Designing a nanobody against ribosome-binding factor A

The target is ribosome-binding factor A from Bdellovibrionota, possibly just one domain of it. The site spans helices, neighboring strands and a loop. Every structure and binding effect here is computed, not measured.

Target sequence: MAKKSFKKEKYTERLVLEINSFLRTGASDPRLSFLSVTKVEMSVDYSYADIYWDTFDISRRGDCKKAIEAAAPKIRSQLAKVLQVRQVPELRFVYDSQFVEEQKISDLLNSEKELGKSFSDDDSNEDEE

Starting nanobody: EVQLVESGGGQVETGGSLRLSCQASGSVSSIFVMAWFRQRPGKEREFVATIFRKRPVTTYGSSVKGRFTISRDNAKSTVYLQMNSLKPEDTAVYYCYAQGLLSRSWGQGTQVTVSS

Predicted starting complex, target first:
Amino acid sequence: MAKKSFKKEKYTERLVLEINSFLRTGASDPRLSFLSVTKVEMSVDYSYADIYWDTFDISRRGDCKKAIEAAAPKIRSQLAKVLQVRQVPELRFVYDSQFVEEQKISDLLNSEKELGKSFSDDDSNEDEE
Amino acid sequence: EVQLVESGGGQVETGGSLRLSCQASGSVSSIFVMAWFRQRPGKEREFVATIFRKRPVTTYGSSVKGRFTISRDNAKSTVYLQMNSLKPEDTAVYYCYAQGLLSRSWGQGTQVTVSS
Repeated sequence: MAKKSFKKEKYTERLVLEINSFLRTGASDPRLSFLSVTKVEMSVDYSYADIYWDTFDISRRGDCKKAIEAAAPKIRSQLAKVLQVRQVPELRFVYDSQFVEEQKISDLLNSEKELGKSFSDDDSNEDEE
Repeated sequence: EVQLVESGGGQVETGGSLRLSCQASGSVSSIFVMAWFRQRPGKEREFVATIFRKRPVTTYGSSVKGRFTISRDNAKSTVYLQMNSLKPEDTAVYYCYAQGLLSRSWGQGTQVTVSS
């Protein structure tokens, strides 16, 4: 039980990277340029996958939903290659509002800039994980 | 982590032109798309243009199509926005945006003001 959960976590992180890489390099639909996958959740038996996605242009949310649904066959093919299993999961696409939340934070920082506060506070250090 | 610095904003008369620049630094190899957004007075932030780092694919918002051109210099990790035929409604804070496979970054913004 626990080892399957650990493998699932590594698997889903890899799937996010693989699907996003495919969307950027293998897809020709221009609507896909506005979206990315934020998370993948797999069922225990790999029967289905919840593909969470968002867009940096919220006004295109409907077009992005259509675009990722149209890309589903190629996403399934990509998942099959990565999972190396015979059972291809059923895909369910779930909108993730993470980008909208990040936009609200950015707008707050702009308000603090108008009050004279510094908002460039990223700590960049060279490090390895 | 990616840092973005915009430049090139300013004041210009209707019909004029400006060129914005956005230089990326830090973990720039992870970036696959860069974009420009703007926030006009009293409006929500809106999409202006995108460009992919590795492919010559660009897209534009409908209000700027035909007037604005996005381009890149990958050697300098810099994206440009050439803005021609400027109108008073183009007055806004323009923001640079970069997205990698697992990360997103915003610039501080640069003001563009188009006078009548």

Numbering is sequential along each chain, not an antibody scheme. Substitutions are always in the binder, and each round is compared with the reference, the best design so far.

1. What follows from R to E at position 55 and R to V at position 104? In CDR2, R55 grazes target R24, while in CDR3, R104 forms a salt bridge with target D54 and lies against target F99. The result is a large predicted loss, with no reliable binding pose. Valine cannot keep the salt bridge, though the charge reversal at 55 may also matter.

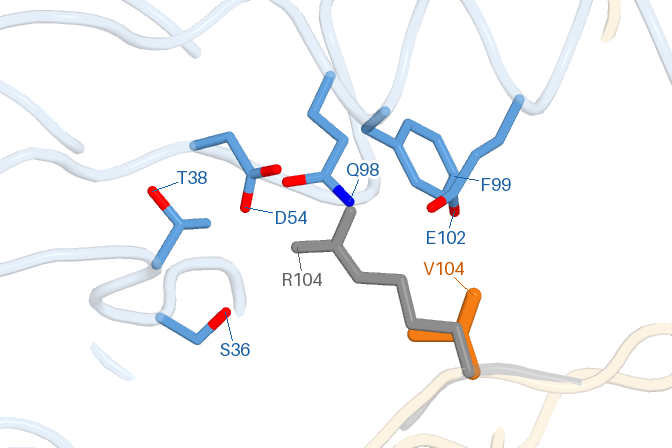
R to V at position 104, overlaid on the earlier pose near target D54 and F99, with the old side chain gray, the new one orange and target residues blue. Each close-up shows one of several predicted models, with close polar atoms joined by dashes; the text follows the consensus of the predictions, so the two can differ.

2. How do L to K at position 101 and R to H at position 104 fare? Binder L101 rests on target L17 and N20, its backbone hydrogen-bonding to N20, and binder R104 pairs with target D54. The variant is a much poorer predicted binder and cannot be placed confidently. Lysine brings charge to a nonpolar contact, and histidine is shorter and mostly neutral, so either could be responsible.

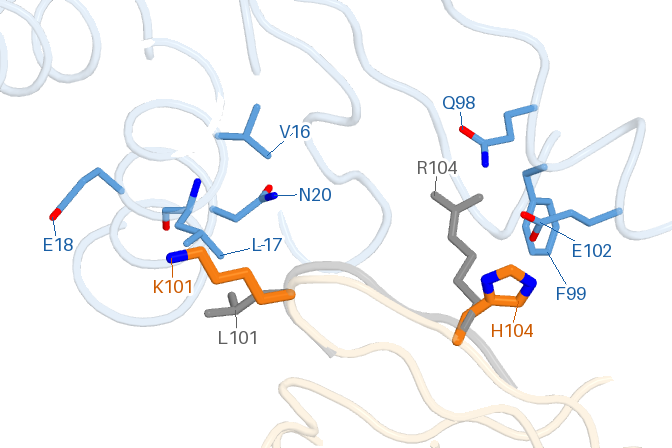
The substitutions at 101 and 104, overlaid on the earlier pose near target L17, N20 and F99.

3. What about Q to N at position 99 and R to N at position 104? The old residues hydrogen-bond to target S36 and pair with target D54, respectively. This is computed to be strongly unfavorable, and the pose becomes uncertain. The shorter asparagines may fail to reach those partners.

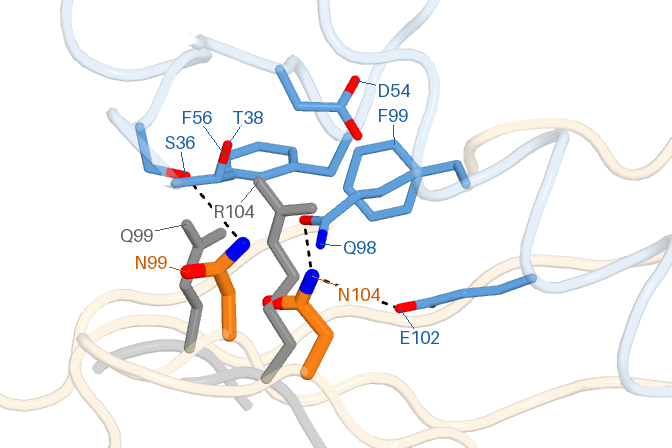
Asparagines at 99 and 104 near target S36 and D54.

4. What does F to Y at position 32 do? This CDR1 ring lies against target R24. The substitution brings a predicted gain and enters the reference. Tyrosine keeps the packing and adds a hydrogen bond to R24, probably through its hydroxyl.

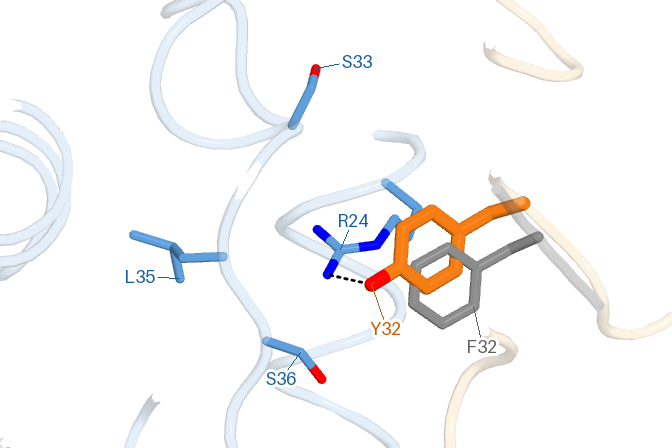
F to Y at position 32 beside target R24.

5. How do K to H at position 54 and Q to M at position 99 compare? Binder K54 has no lasting target contact, and binder Q99 hydrogen-bonds to target S36. The variant is inferior by the score and lacks a dependable pose. Losing the polar amide is a plausible cause, but it is not tested alone.

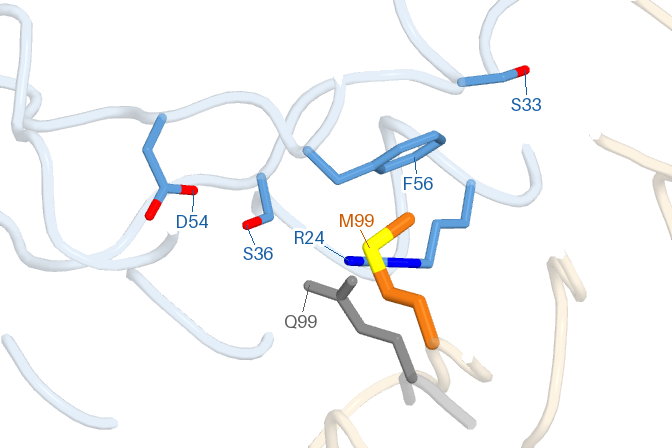
Q to M at position 99 near target S36.

6. What comes of F to W at position 52 and L to K at position 102? Binder F52 touches target S33, F34 and F56, and binder L102 touches target L17. Together they make a better predicted binder, which becomes the reference. The pose shifts: W52 spans target N20, R24, S36 and F56, while K102 only brushes target E13. Binder Y32 leaves target R24, hydrogen bond included, for V16 and L17. The broader ring and a positive charge near an acidic residue may both help.

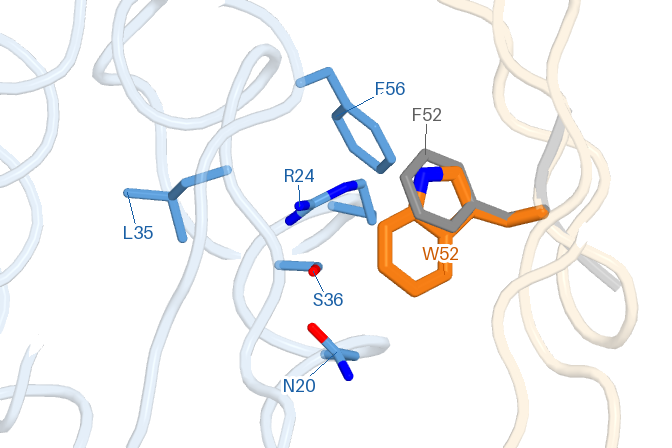
F to W at position 52 near target N20, R24, S36 and F56, with the old binder overlaid on the new pose.

7. What is the effect of L to F at position 101? The leucine now sits against target E13, V16 and L17. A large predicted loss follows. Phenylalanine retains only E13, suggesting that a rigid ring fits this helix surface less well than a branched chain.

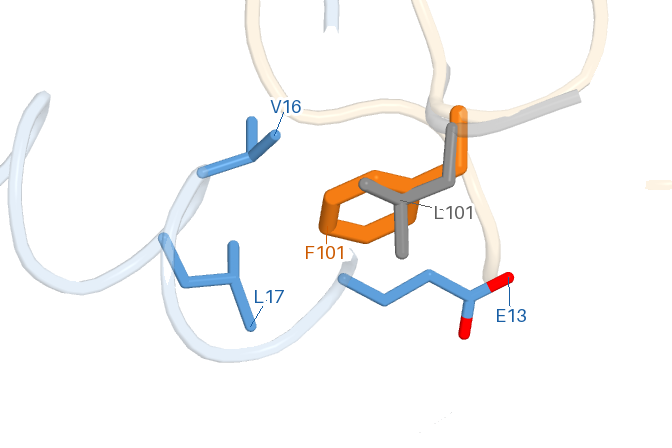
L to F at position 101 beside target E13, V16 and L17.

8. Where do V to I at position 33 and R to M at position 53 lead? Binder V33 touches target F56, and binder R53 makes no consistent contact. The pair is far inferior by the score, with no trustworthy pose. Isoleucine's extra carbon may crowd the target ring.

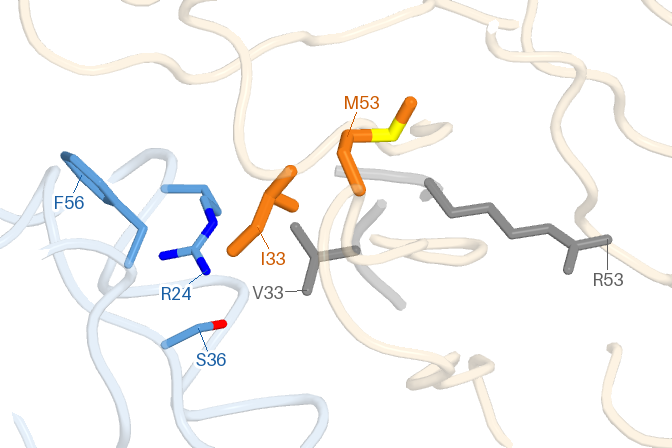
The substitutions at 33 and 53, with target R24, S36 and F56.

9. What happens with W to F at position 52 and V to A at position 57? The tryptophan covers target N20, R24, S36 and F56, and the valine also touches R24. The model yields a much poorer predicted binder and no convincing placement. Shrinking both side chains may leave too little surface against R24.

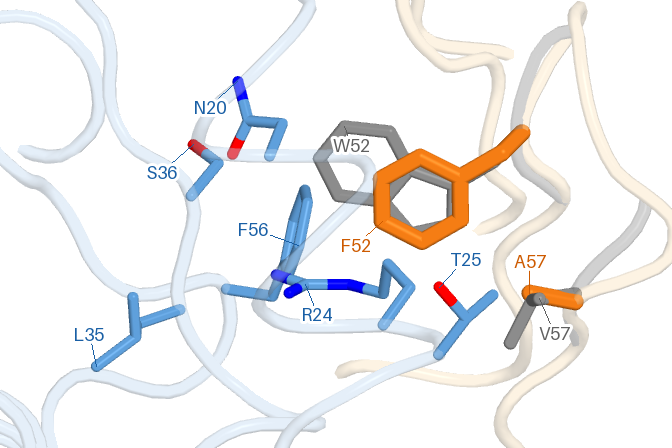
The substitutions at 52 and 57, overlaid on the earlier pose near target N20, R24 and S36.

10. How does L to F at position 101 fare alongside R to S at position 104? The leucine contacts target E13, V16 and L17, and the arginine now pairs with target D96 and lies along Q98 and E102. The combination is computed to be highly unfavorable, leaving the pose unresolved. Phenylalanine was already costly alone, so serine's share is unknown.

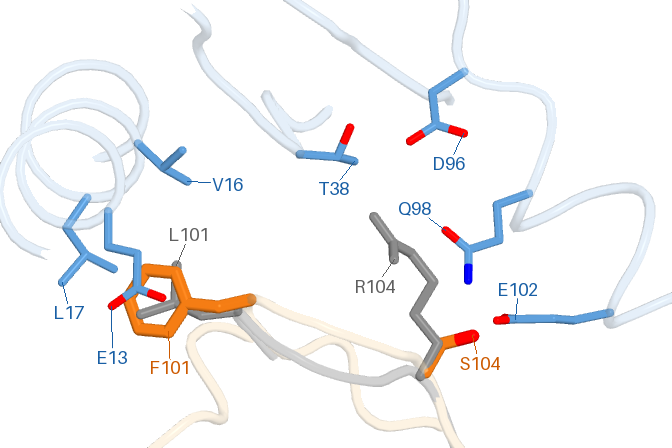
The substitutions at 101 and 104, overlaid on the earlier pose near target L17, D96 and E102.

11. What results from Y to F at position 32 and W to F at position 52? The tyrosine rests on target V16 and L17, and the tryptophan on target N20, R24, S36 and F56. The predicted loss is large. The pose moves and both phenylalanines settle on R24, suggesting that one or both larger residues support the reference arrangement.

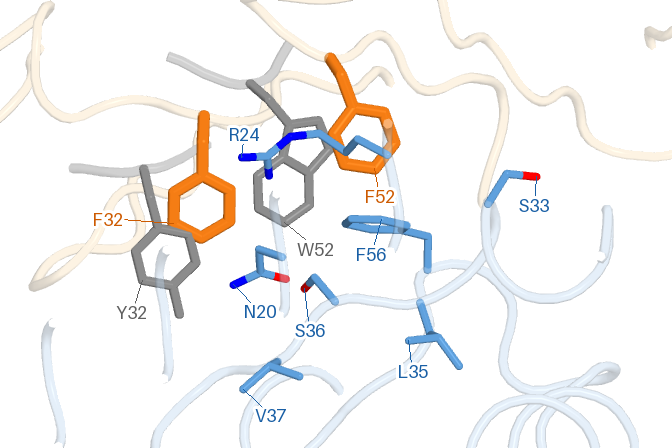
Phenylalanines at 32 and 52 near target R24 and S36.

12. What about R to M at position 53 with V to A at position 57? Binder R53 has no stable partner, and binder V57 touches target R24. This variant is superior by the score and becomes the reference. M53 still makes no regular contact and A57 still touches R24, so the contacts do not explain the gain. It does point to I33 and F52 as the likelier causes of the losses in rounds 8 and 9.

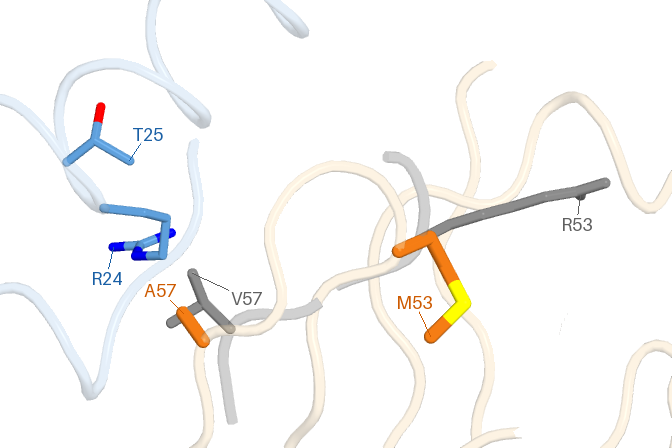
The substitutions at 53 and 57 near target R24 and T25.

13. On this reference, what do Y to F at position 32 and W to F at position 52 do? Binder Y32 packs against target V16 and L17 and now hydrogen-bonds to the backbone of target V37, while binder W52 keeps its contacts. Again the predicted loss is large, this time without a credible pose. The missing hydroxyl and the smaller ring may both contribute.

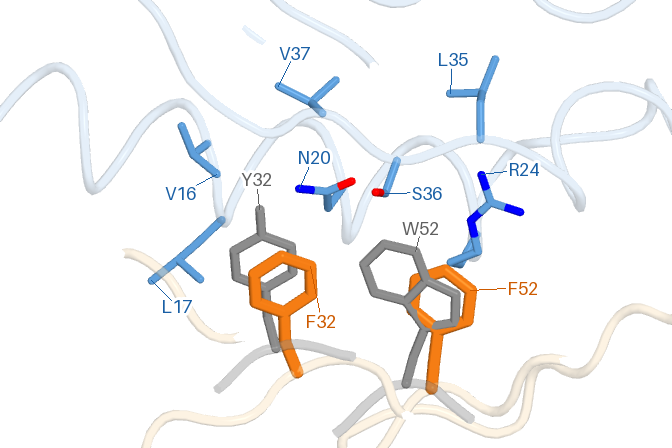
Phenylalanines at 32 and 52 near target V16, L17, R24 and V37.

14. How do R to S at position 55 and Y to F at position 97 turn out? The arginine touches target T25, and the tyrosine touches target F99. The pair is computed to be favorable and is carried forward. Binder S55 skims target R24 and T25, and F97 stays against F99. Elsewhere, binder A35 meets target F56, while binder W52 leaves it and binder Q99 loses its hydrogen bond to target S36. Less positive charge near R24 or a more nonpolar ring beside F99 could explain the gain.

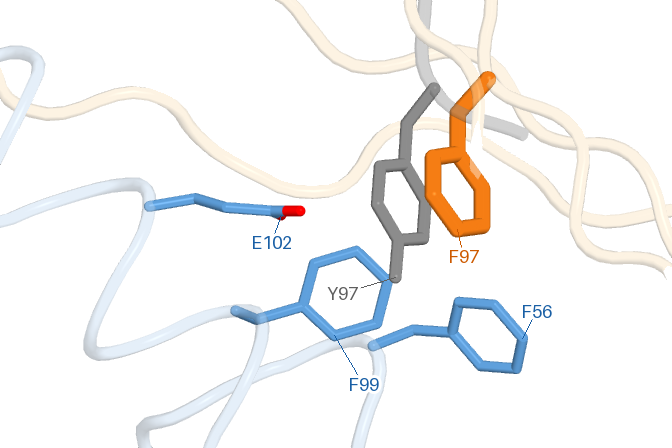
Y to F at position 97 near target F56 and F99.

15. What follows from T to W at position 59 and K to R at position 102? The threonine touches target S33 and F34 and hydrogen-bonds to the S33 backbone, while the lysine forms salt bridges with target E9 and E13. The variant is a far poorer predicted binder with no well-defined pose. Arginine preserves the charge, making bulky tryptophan the likelier cause, though neither is isolated.

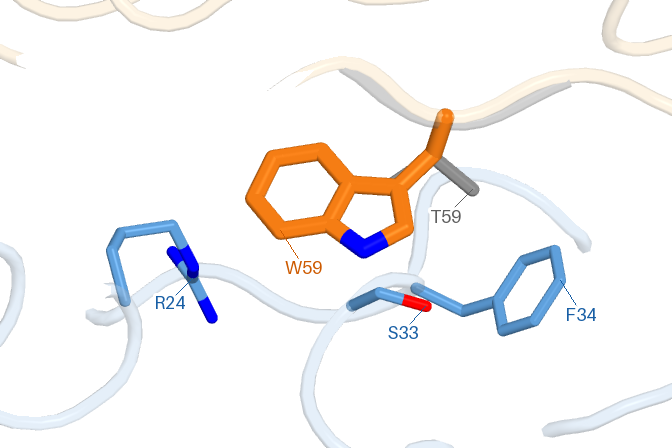
T to W at position 59, overlaid on the earlier pose near target S33 and F34.

The best design is that of round 14, a far better predicted binder than the start, with a confidently modelled interface. It carries the substitutions from rounds 4, 6, 12 and 14.

Final nanobody: EVQLVESGGGQVETGGSLRLSCQASGSVSSIYVMAWFRQRPGKEREFVATIWMKSPATTYGSSVKGRFTISRDNAKSTVYLQMNSLKPEDTAVYYCFAQGLKSRSWGQGTQVTVSS

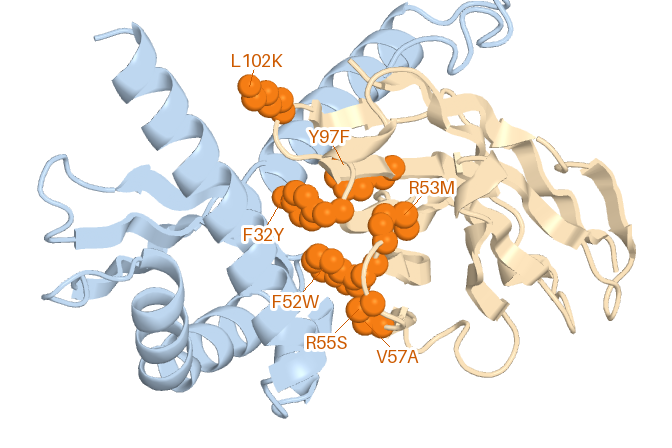
The final complex, with the target pale blue, the binder pale orange and side chains that differ from the start as orange spheres.

The predictions favor nonpolar cover for target F56 and F99, supplied by binder V33, A35, F37, F47, F97 and W106. They favor tyrosine at 32 and leucine at 101 against target V16 and L17, tryptophan at 52 across target N20, R24 and S36, and a small polar threonine at 59 beside target S33. Acidic patches suit positive side chains, with binder K102 meeting target E9 and E13, and binder R104 meeting target E102.

The predictions most clearly disfavor phenylalanine at 101. Replacing R104 or Q99, shrinking W52 and enlarging V33 or T59 also look best avoided, although each was tried only alongside another substitution.